# Designing a nanobody against a Flavobacteriales glyoxalase

Our target is a glyoxalase from Flavobacteriales: MTNKERPKINVSNRREVHLELEMFQNKVLRPILKMQHDIILKTFHNHIEKSSIKWTKLNQIKKIKCINDELSKNLQIKHLIIGLIVGHLNDLELDQYLRNTKEYNKRIIQMTKQRIQSTINF

Our starting nanobody is: QVQLVESGGGLVQAGGSLTLSCVASGRTLSTYNSGWFRQAPGKEREFVAAITAFEGNTNYADSVKGRFTISRDDAKNTVYLQMNSLKPEETAVYYCAAWRNGLTGYSDELGDYWGQGTQVTVSS

Here is the predicted structure of the unmutated complex.
């Protein structure tokens, strides 16, 4: 059973962490994003409507870039989206999320970008 | 869950027009990509027209461009297909579909919800 790995922290830790991230993303985060589909889209569009962004004057390429930029750089919408997802975690899932908040937030935002961008073009 | 119910099918002469309706219940269609597919007897289901969530951008199969128009009425939670200059080869069961992510080819969510279909028959 023991694979006799010496404490090769860098290699083994990175593989173990990567697998944990992928499992949590696919088994926990993606189902929550799918459940929250309507709320995510409505929240983002409400944010755009209350902003100074001239959304209706942007072509499709610029709309895709705008989605990327807002969800990468605007802390207000970023934190709101993350909260919509994190609020559905149970106690054990929350404990796991809190151990690597930076990476899990990054994945939430990336999946959110893709979901919103699917409304721009086919 | 989204339930889709098509109506407006029937018998029409070649060159005629029909409007199909797809009423959604359960959730707001405006947050979904939606569209129409058709299946003639003995053939595979084929894409006809689609409209994106929110933006309402449209896409059409080449065979129907210029003759068919897809639209959505958010207040009625309904997507429409206006079919003009109908041809006998367009005789088929027409299905409404709705999906959350992506449109074609690579989306795990394509065809999340399907209606039961409505028959369109175009006579010579």
């Amino acid at each position: 059973m023991t694979n006799k790995e010496r404490p090769k922290i860098n290699v083994s830790n990175r593989r173990e962490v990567h697998l944990e991230l992928e499992m949590f993303q696919n088994k926990v985060l993606r189902p929550i994003l799918k459940m929250q589909h309507d709320i995510i889209l409505k929240t983002f569009h409400n944010h755009i409507e209350k902003s100074s962004i001239k959304w209706t004057k942007l072509n499709q390429i610029k709309k895709i870039k705008c989605i990327n930029d807002e969800l990468s750089k605007n802390l207000q919408i970023k934190h709101l989206i993350i909260g919509l997802i994190v609020g559905h975690l149970n106690d054990l899932e929350l404990d796991q999320y809190l151990r690597n908040t930076k990476e899990y937030n990054k994945r939430i935002i990336q999946m959110t970008k893709q979901r919103i961008q699917s409304t721009i073009n086919f | 869950q989204v339930q889709l119910v098509e109506s407006g099918g029937g018998l029409v002469q070649a060159g005629g027009s029909l409007t199909l309706s797809c009423v959604a219940s359960g959730r707001t269609l405006s947050t979904y990509n939606s569209g129409w597919f058709r299946q003639a007897p003995g053939k595979e289901r084929e894409f006809v027209a689609a409209i994106t969530a929110f933006e309402g951008n449209t896409n059409y199969a080449d065979s129907v461009k210029g003759r068919f128009t897809i639209s959505r009425d958010d207040a009625k939670n309904t997507v429409y297909l206006q079919m003009n200059s109908l041809k006998p080869e367009e005789t088929a069961v027409y299905y409404c579909a709705a999906w959350r992510n992506g449109l074609t080819g690579y989306s795990d969510e394509l065809g999340d919800y399907w209606g039961q279909g409505t028959q369109v028959t175009v006579s010579s």

Let's look at the site, numbering each chain sequentially rather than by an antibody scheme. The target's helices present charged residues, including Lys34, Asp38, Lys63 and Arg115, and its chain ends in a short loop, Asn121 and Phe122. The nanobody's three binding loops share this surface: CDR1 sits by Asp38, CDR2 reaches from Leu41 to Phe122, and CDR3 meets Lys34, Arg115 and Phe122.

Every structure and binding outcome here is a computed estimate, and none has been measured.

## 1. Phenylalanine in place of Asp112

We begin in CDR3, where phenylalanine in place of Asp112 is predicted to bind more weakly. The aspartate only grazes the target's Lys34, but their opposite charges may still attract, an effect a neutral ring would lose. The variant cannot be placed reliably, and the starting nanobody remains our working design.

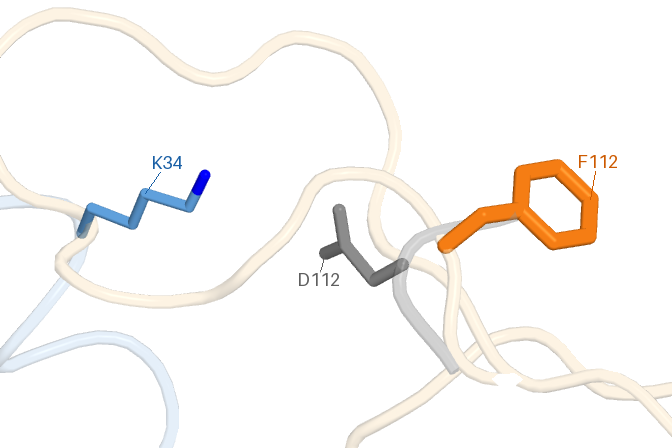
Phenylalanine (orange) in place of Asp112 (gray), overlaid on the earlier pose, with the target's Lys34 (blue). In every panel, a dashed line is a polar contact in that particular model; only those that persist from model to model count as bonds in the text.

## 2. Aspartate in place of Glu109

With aspartate in place of Glu109, also in CDR3, predicted binding is about the same. Glutamate rests against the target's Lys34 and forms a salt bridge with its Arg115. The shorter aspartate holds neither, but the binder's Asp112 now pairs with Lys34, perhaps compensating. We keep glutamate.

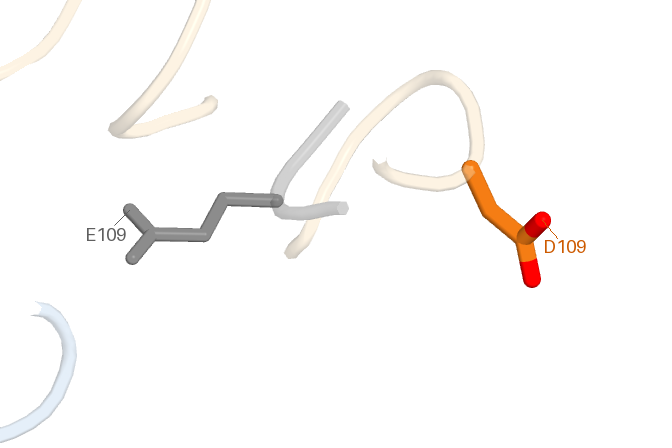
Aspartate in place of Glu109, with the old binder overlaid on the new pose and no target residue near enough to draw.

## 3. Tyrosine in place of Thr31

Over in CDR1, tyrosine in place of Thr31 makes little difference to predicted binding. Threonine hydrogen-bonds to the target's Asp38, makes a backbone hydrogen bond with His37, and lies against Asp38 and Lys42. The variant's pose is uncertain, so we cannot say how the larger ring would fit. Threonine stays.

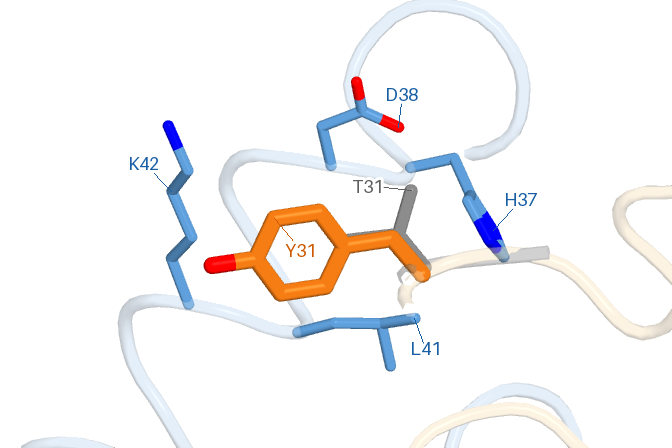
Tyrosine in place of Thr31, with the target's His37, Asp38, Leu41 and Lys42.

## 4. Tryptophan in place of Thr28

The design with tryptophan in place of Thr28 is expected to bind more weakly. This CDR1 threonine just brushes the target's Lys42. A bulky indole may be hard to accommodate here, though we have no dependable pose to check. We set it aside.

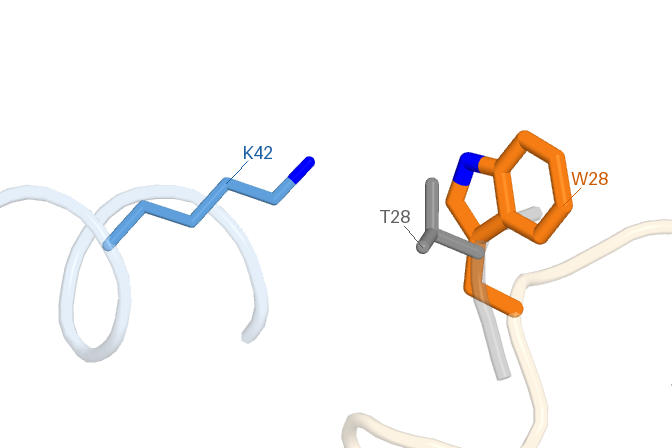
Tryptophan in place of Thr28, with the target's Lys42.

## 5. Phenylalanine in place of Asn59

Put phenylalanine in place of Asn59 in CDR2, and the nanobody is predicted to bind more weakly. Asparagine lies against the target's Phe122, so you might imagine two rings stacking. Stacking needs room and a suitable angle, however, and no convincing pose emerges. We retain asparagine.

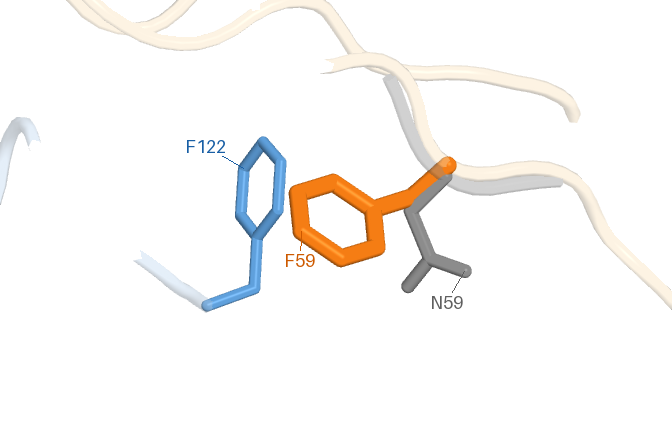
Phenylalanine in place of Asn59, overlaid on the earlier pose, with the target's Phe122.

## 6. Asparagine in place of Asp108

With asparagine in place of Asp108 in CDR3, the nanobody is predicted to bind more tightly. Neither residue touches the target consistently, so we look elsewhere. The binder's Asn33 gains a hydrogen bond to the backbone of the target's Ser118, and its Arg100 gains a backbone hydrogen bond with the target's Arg115. The binder's Asp112 forms a salt bridge with Lys34, while its Glu109 loses the one with Arg115.

Removing a charge may let the loop settle differently. Design 2 makes the same exchange of salt bridges without benefit, which suggests that the new hydrogen bonds matter. This becomes the working design.

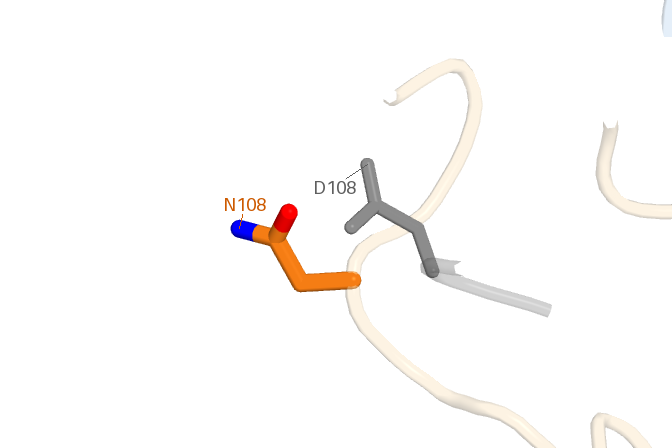
Asparagine in place of Asp108, with no target residue near enough to draw.

## 7. Leucine in place of Asp112

Leucine in place of Asp112 gives a design predicted to bind much more weakly. In the working design, this aspartate now has a salt bridge with the target's Lys34. Leucine is roughly similar in shape but uncharged, so losing that pairing is a likely cause. Its pose is unresolved, and we keep aspartate.

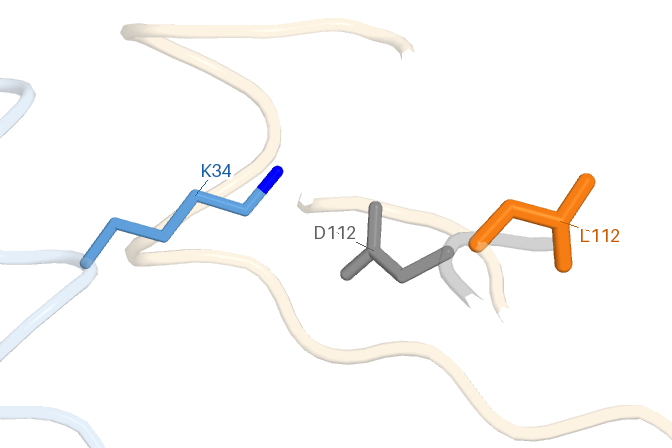
Leucine in place of Asp112, overlaid on the earlier pose, with the target's Lys34.

## 8. Isoleucine in place of Arg27

Back in CDR1, isoleucine in place of Arg27 sharply weakens predicted binding. Arginine makes a salt bridge with the target's Asp38, and isoleucine has neither the charge nor the reach to replace it. The variant has no reliable pose, so we keep arginine, a probable anchor.

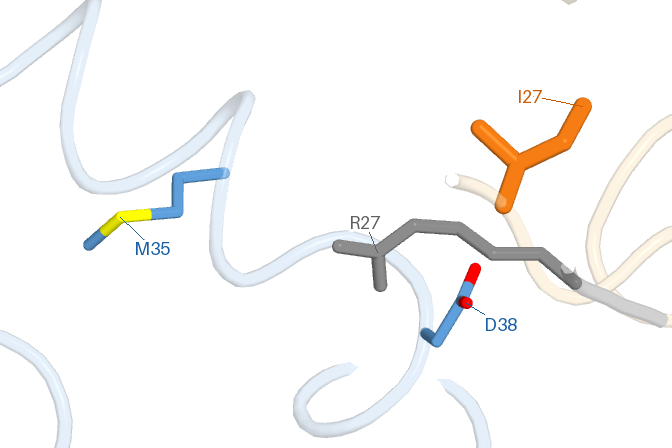
Isoleucine in place of Arg27, with the target's Met35 and Asp38.

## 9. Serine in place of Ala50

Now take serine in place of Ala50 in CDR2, which is computed to bind far more weakly. Alanine's methyl group sits against the target's Phe122. Serine adds only a hydroxyl, but burying one without a partner is costly. Lacking a trustworthy pose, we can only infer that explanation. Alanine stays.

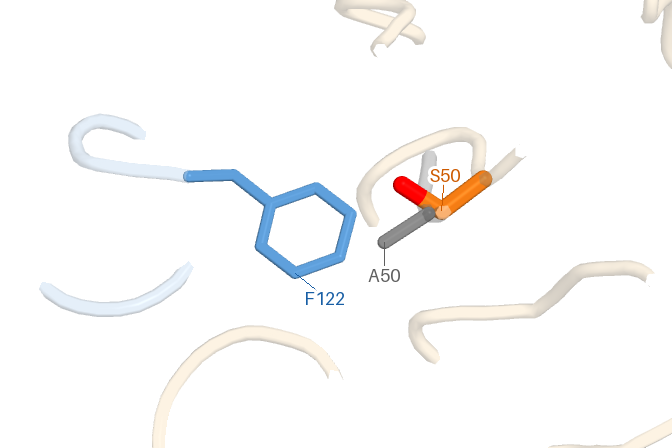
Serine in place of Ala50, with the target's Phe122.

## 10. Phenylalanine in place of Tyr106

Phenylalanine in place of Tyr106 in CDR3 leaves predicted binding essentially level. Tyrosine has no lasting target contact at this stage, whereas phenylalanine meets the target's Phe122. The binder's Tyr32 also comes against the target's Asp38. These added contacts bring no clear gain, and we stay with tyrosine.

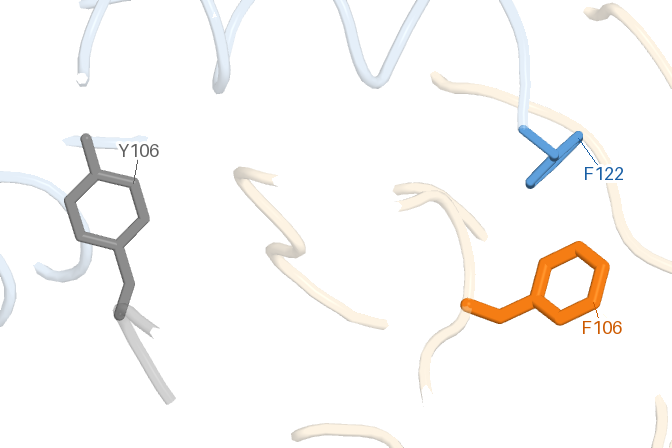
Phenylalanine in place of Tyr106, with the target's Phe122 and the old binder overlaid on the new pose.

## 11. Aspartate in place of Ala50

With aspartate in place of Ala50, the nanobody is predicted to bind much more weakly. A carboxylate replaces the methyl beside the target's Phe122, and the complex cannot be modelled with confidence. Together with serine, this suggests that the spot needs something small and nonpolar. We keep alanine.

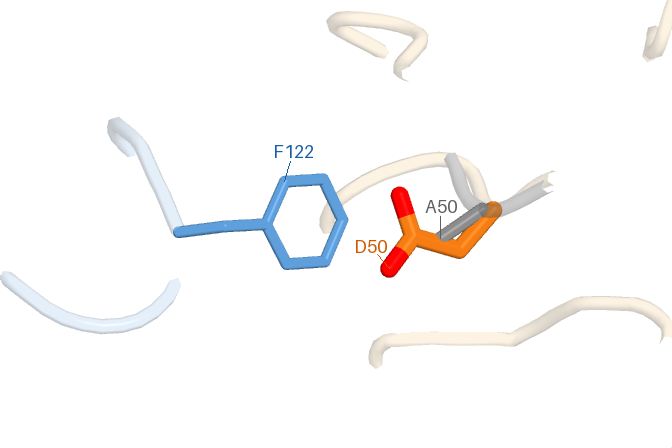
Aspartate in place of Ala50, overlaid on the earlier pose, with the target's Phe122.

## 12. Tryptophan in place of Asp112

What about tryptophan in place of Asp112? It is expected to bind far more weakly. Tryptophan cannot form the salt bridge with the target's Lys34, and its placement is uncertain. Three hydrophobic replacements of different sizes have now lost ground, pointing to the missing charge as the shared problem. Aspartate remains.

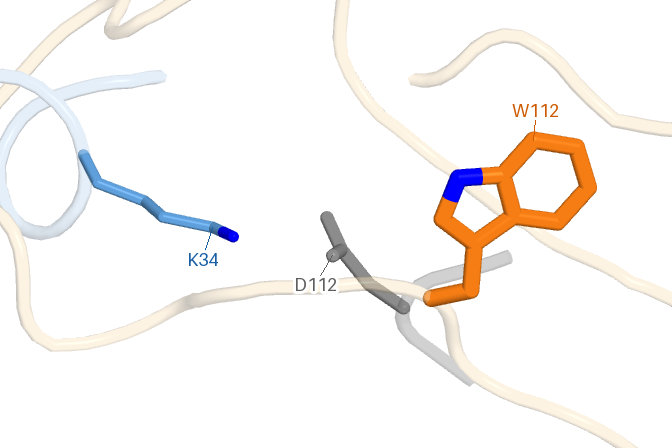
Tryptophan in place of Asp112, overlaid on the earlier pose, with the target's Lys34.

## 13. Isoleucine in place of Tyr32

Isoleucine in place of Tyr32 in CDR1 gives a design predicted to bind more tightly. Tyrosine leans on the target's His37, which isoleucine scarcely reaches, and the binder's Thr31 stops packing against the target's Asp38. The contacts do not explain this gain. We carry isoleucine forward alongside Asn108.

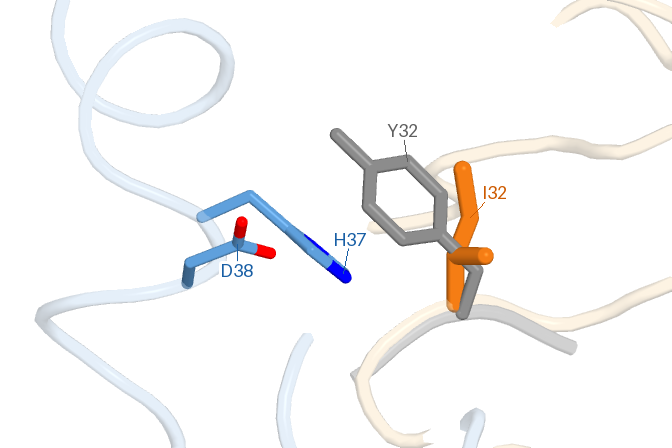
Isoleucine in place of Tyr32, with the target's His37 and Asp38.

## 14. Aspartate in place of Asn57

In CDR2, aspartate in place of Asn57 greatly weakens predicted binding. Asparagine hydrogen-bonds to the backbone of the target's Ile120. If it donates to the carbonyl there, aspartate, which can only accept, would break that bond. No firm pose is available to confirm this, and asparagine stays.

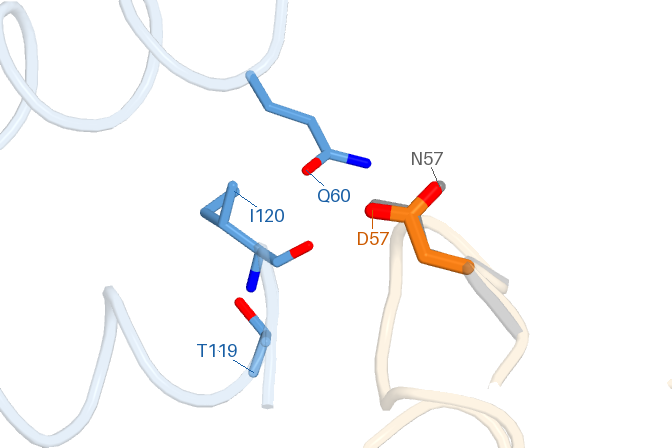
Aspartate in place of Asn57, overlaid on the earlier pose, with the target's Gln60, Thr119 and Ile120.

## 15. Arginine in place of Thr104

Put arginine in place of Thr104 in CDR3, and the nanobody is computed to bind more tightly. Threonine has no persistent target contact. Arginine hydrogen-bonds to the target's Asn121 and lies along Asn121 and Phe122, so its length and polar tip probably suit this terminal loop. Meanwhile, the binder's Thr52 gains contact with Asn121, and its Thr31 loses contact with the target's Lys42. Arginine joins the working design.

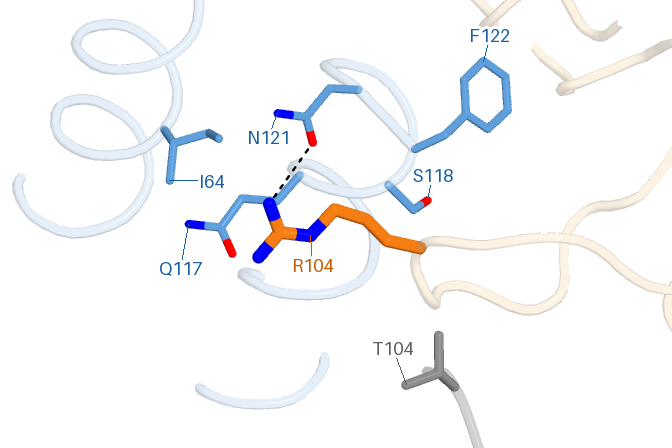
Arginine in place of Thr104, with target residues including Asn121 and Phe122 and the old binder overlaid on the new pose.

## 16. Asparagine in place of Gly102

Nearby, asparagine in place of Gly102 is predicted to bind more weakly. Glycine shares a backbone-to-backbone hydrogen bond with the target's Arg115. Asparagine merely rests against that residue, and the binder's Thr52 loses its contact with the target's Asn121. Glycine may allow a backbone shape that asparagine disturbs, so it stays.

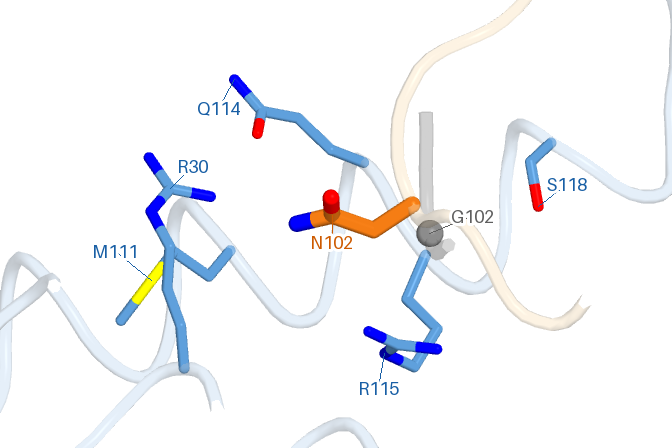
Asparagine in place of Gly102, with the target's Arg30, Met111, Gln114, Arg115 and Ser118.

## What this target wants from a binder

Our best overall is design 15: QVQLVESGGGLVQAGGSLTLSCVASGRTLSTINSGWFRQAPGKEREFVAAITAFEGNTNYADSVKGRFTISRDDAKNTVYLQMNSLKPEETAVYYCAAWRNGLRGYSNELGDYWGQGTQVTVSS

It carries three substitutions: isoleucine in place of Tyr32, arginine in place of Thr104 and asparagine in place of Asp108. It is predicted to bind much more tightly than the start, with moderate confidence in the modelled interface.

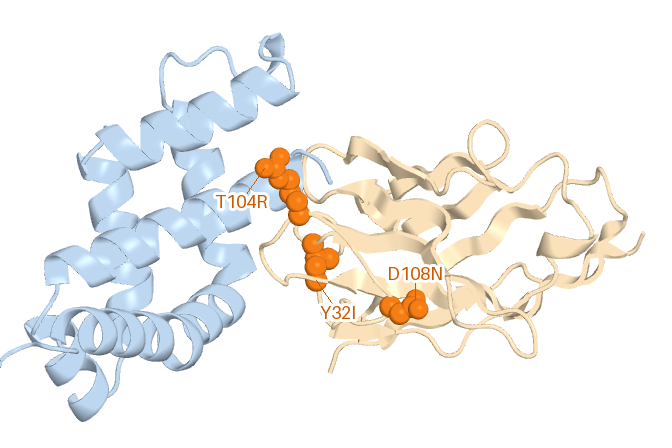
The final complex, with the target pale blue, the binder pale orange and its substituted side chains as orange spheres.

So what should you take away? First, the predictions favor matched charges: the binder's Arg27 facing the target's Asp38, and the binder's Asp112 facing the target's Lys34. The binder's Glu55 also pairs with the target's Lys63, and its Phe54 covers the target's Leu41 and His45, though neither position is tested here.

Second, they favor a close fit around the target's last residues, Ile120 to Phe122. On the binder, that means small, nonpolar alanine at 50, neutral amides at 57 and 59, and a long, hydrogen-bonding arginine at 104.

Third, they favor binder residues that may act through loop shape: glycine at 102, neutral asparagine at 108 and isoleucine at 32.

They argue against replacing the binder's charges at 27 and 112 with hydrophobic groups, adding polarity at 50 or a negative charge at 57, and placing bulky rings at 28 or 59.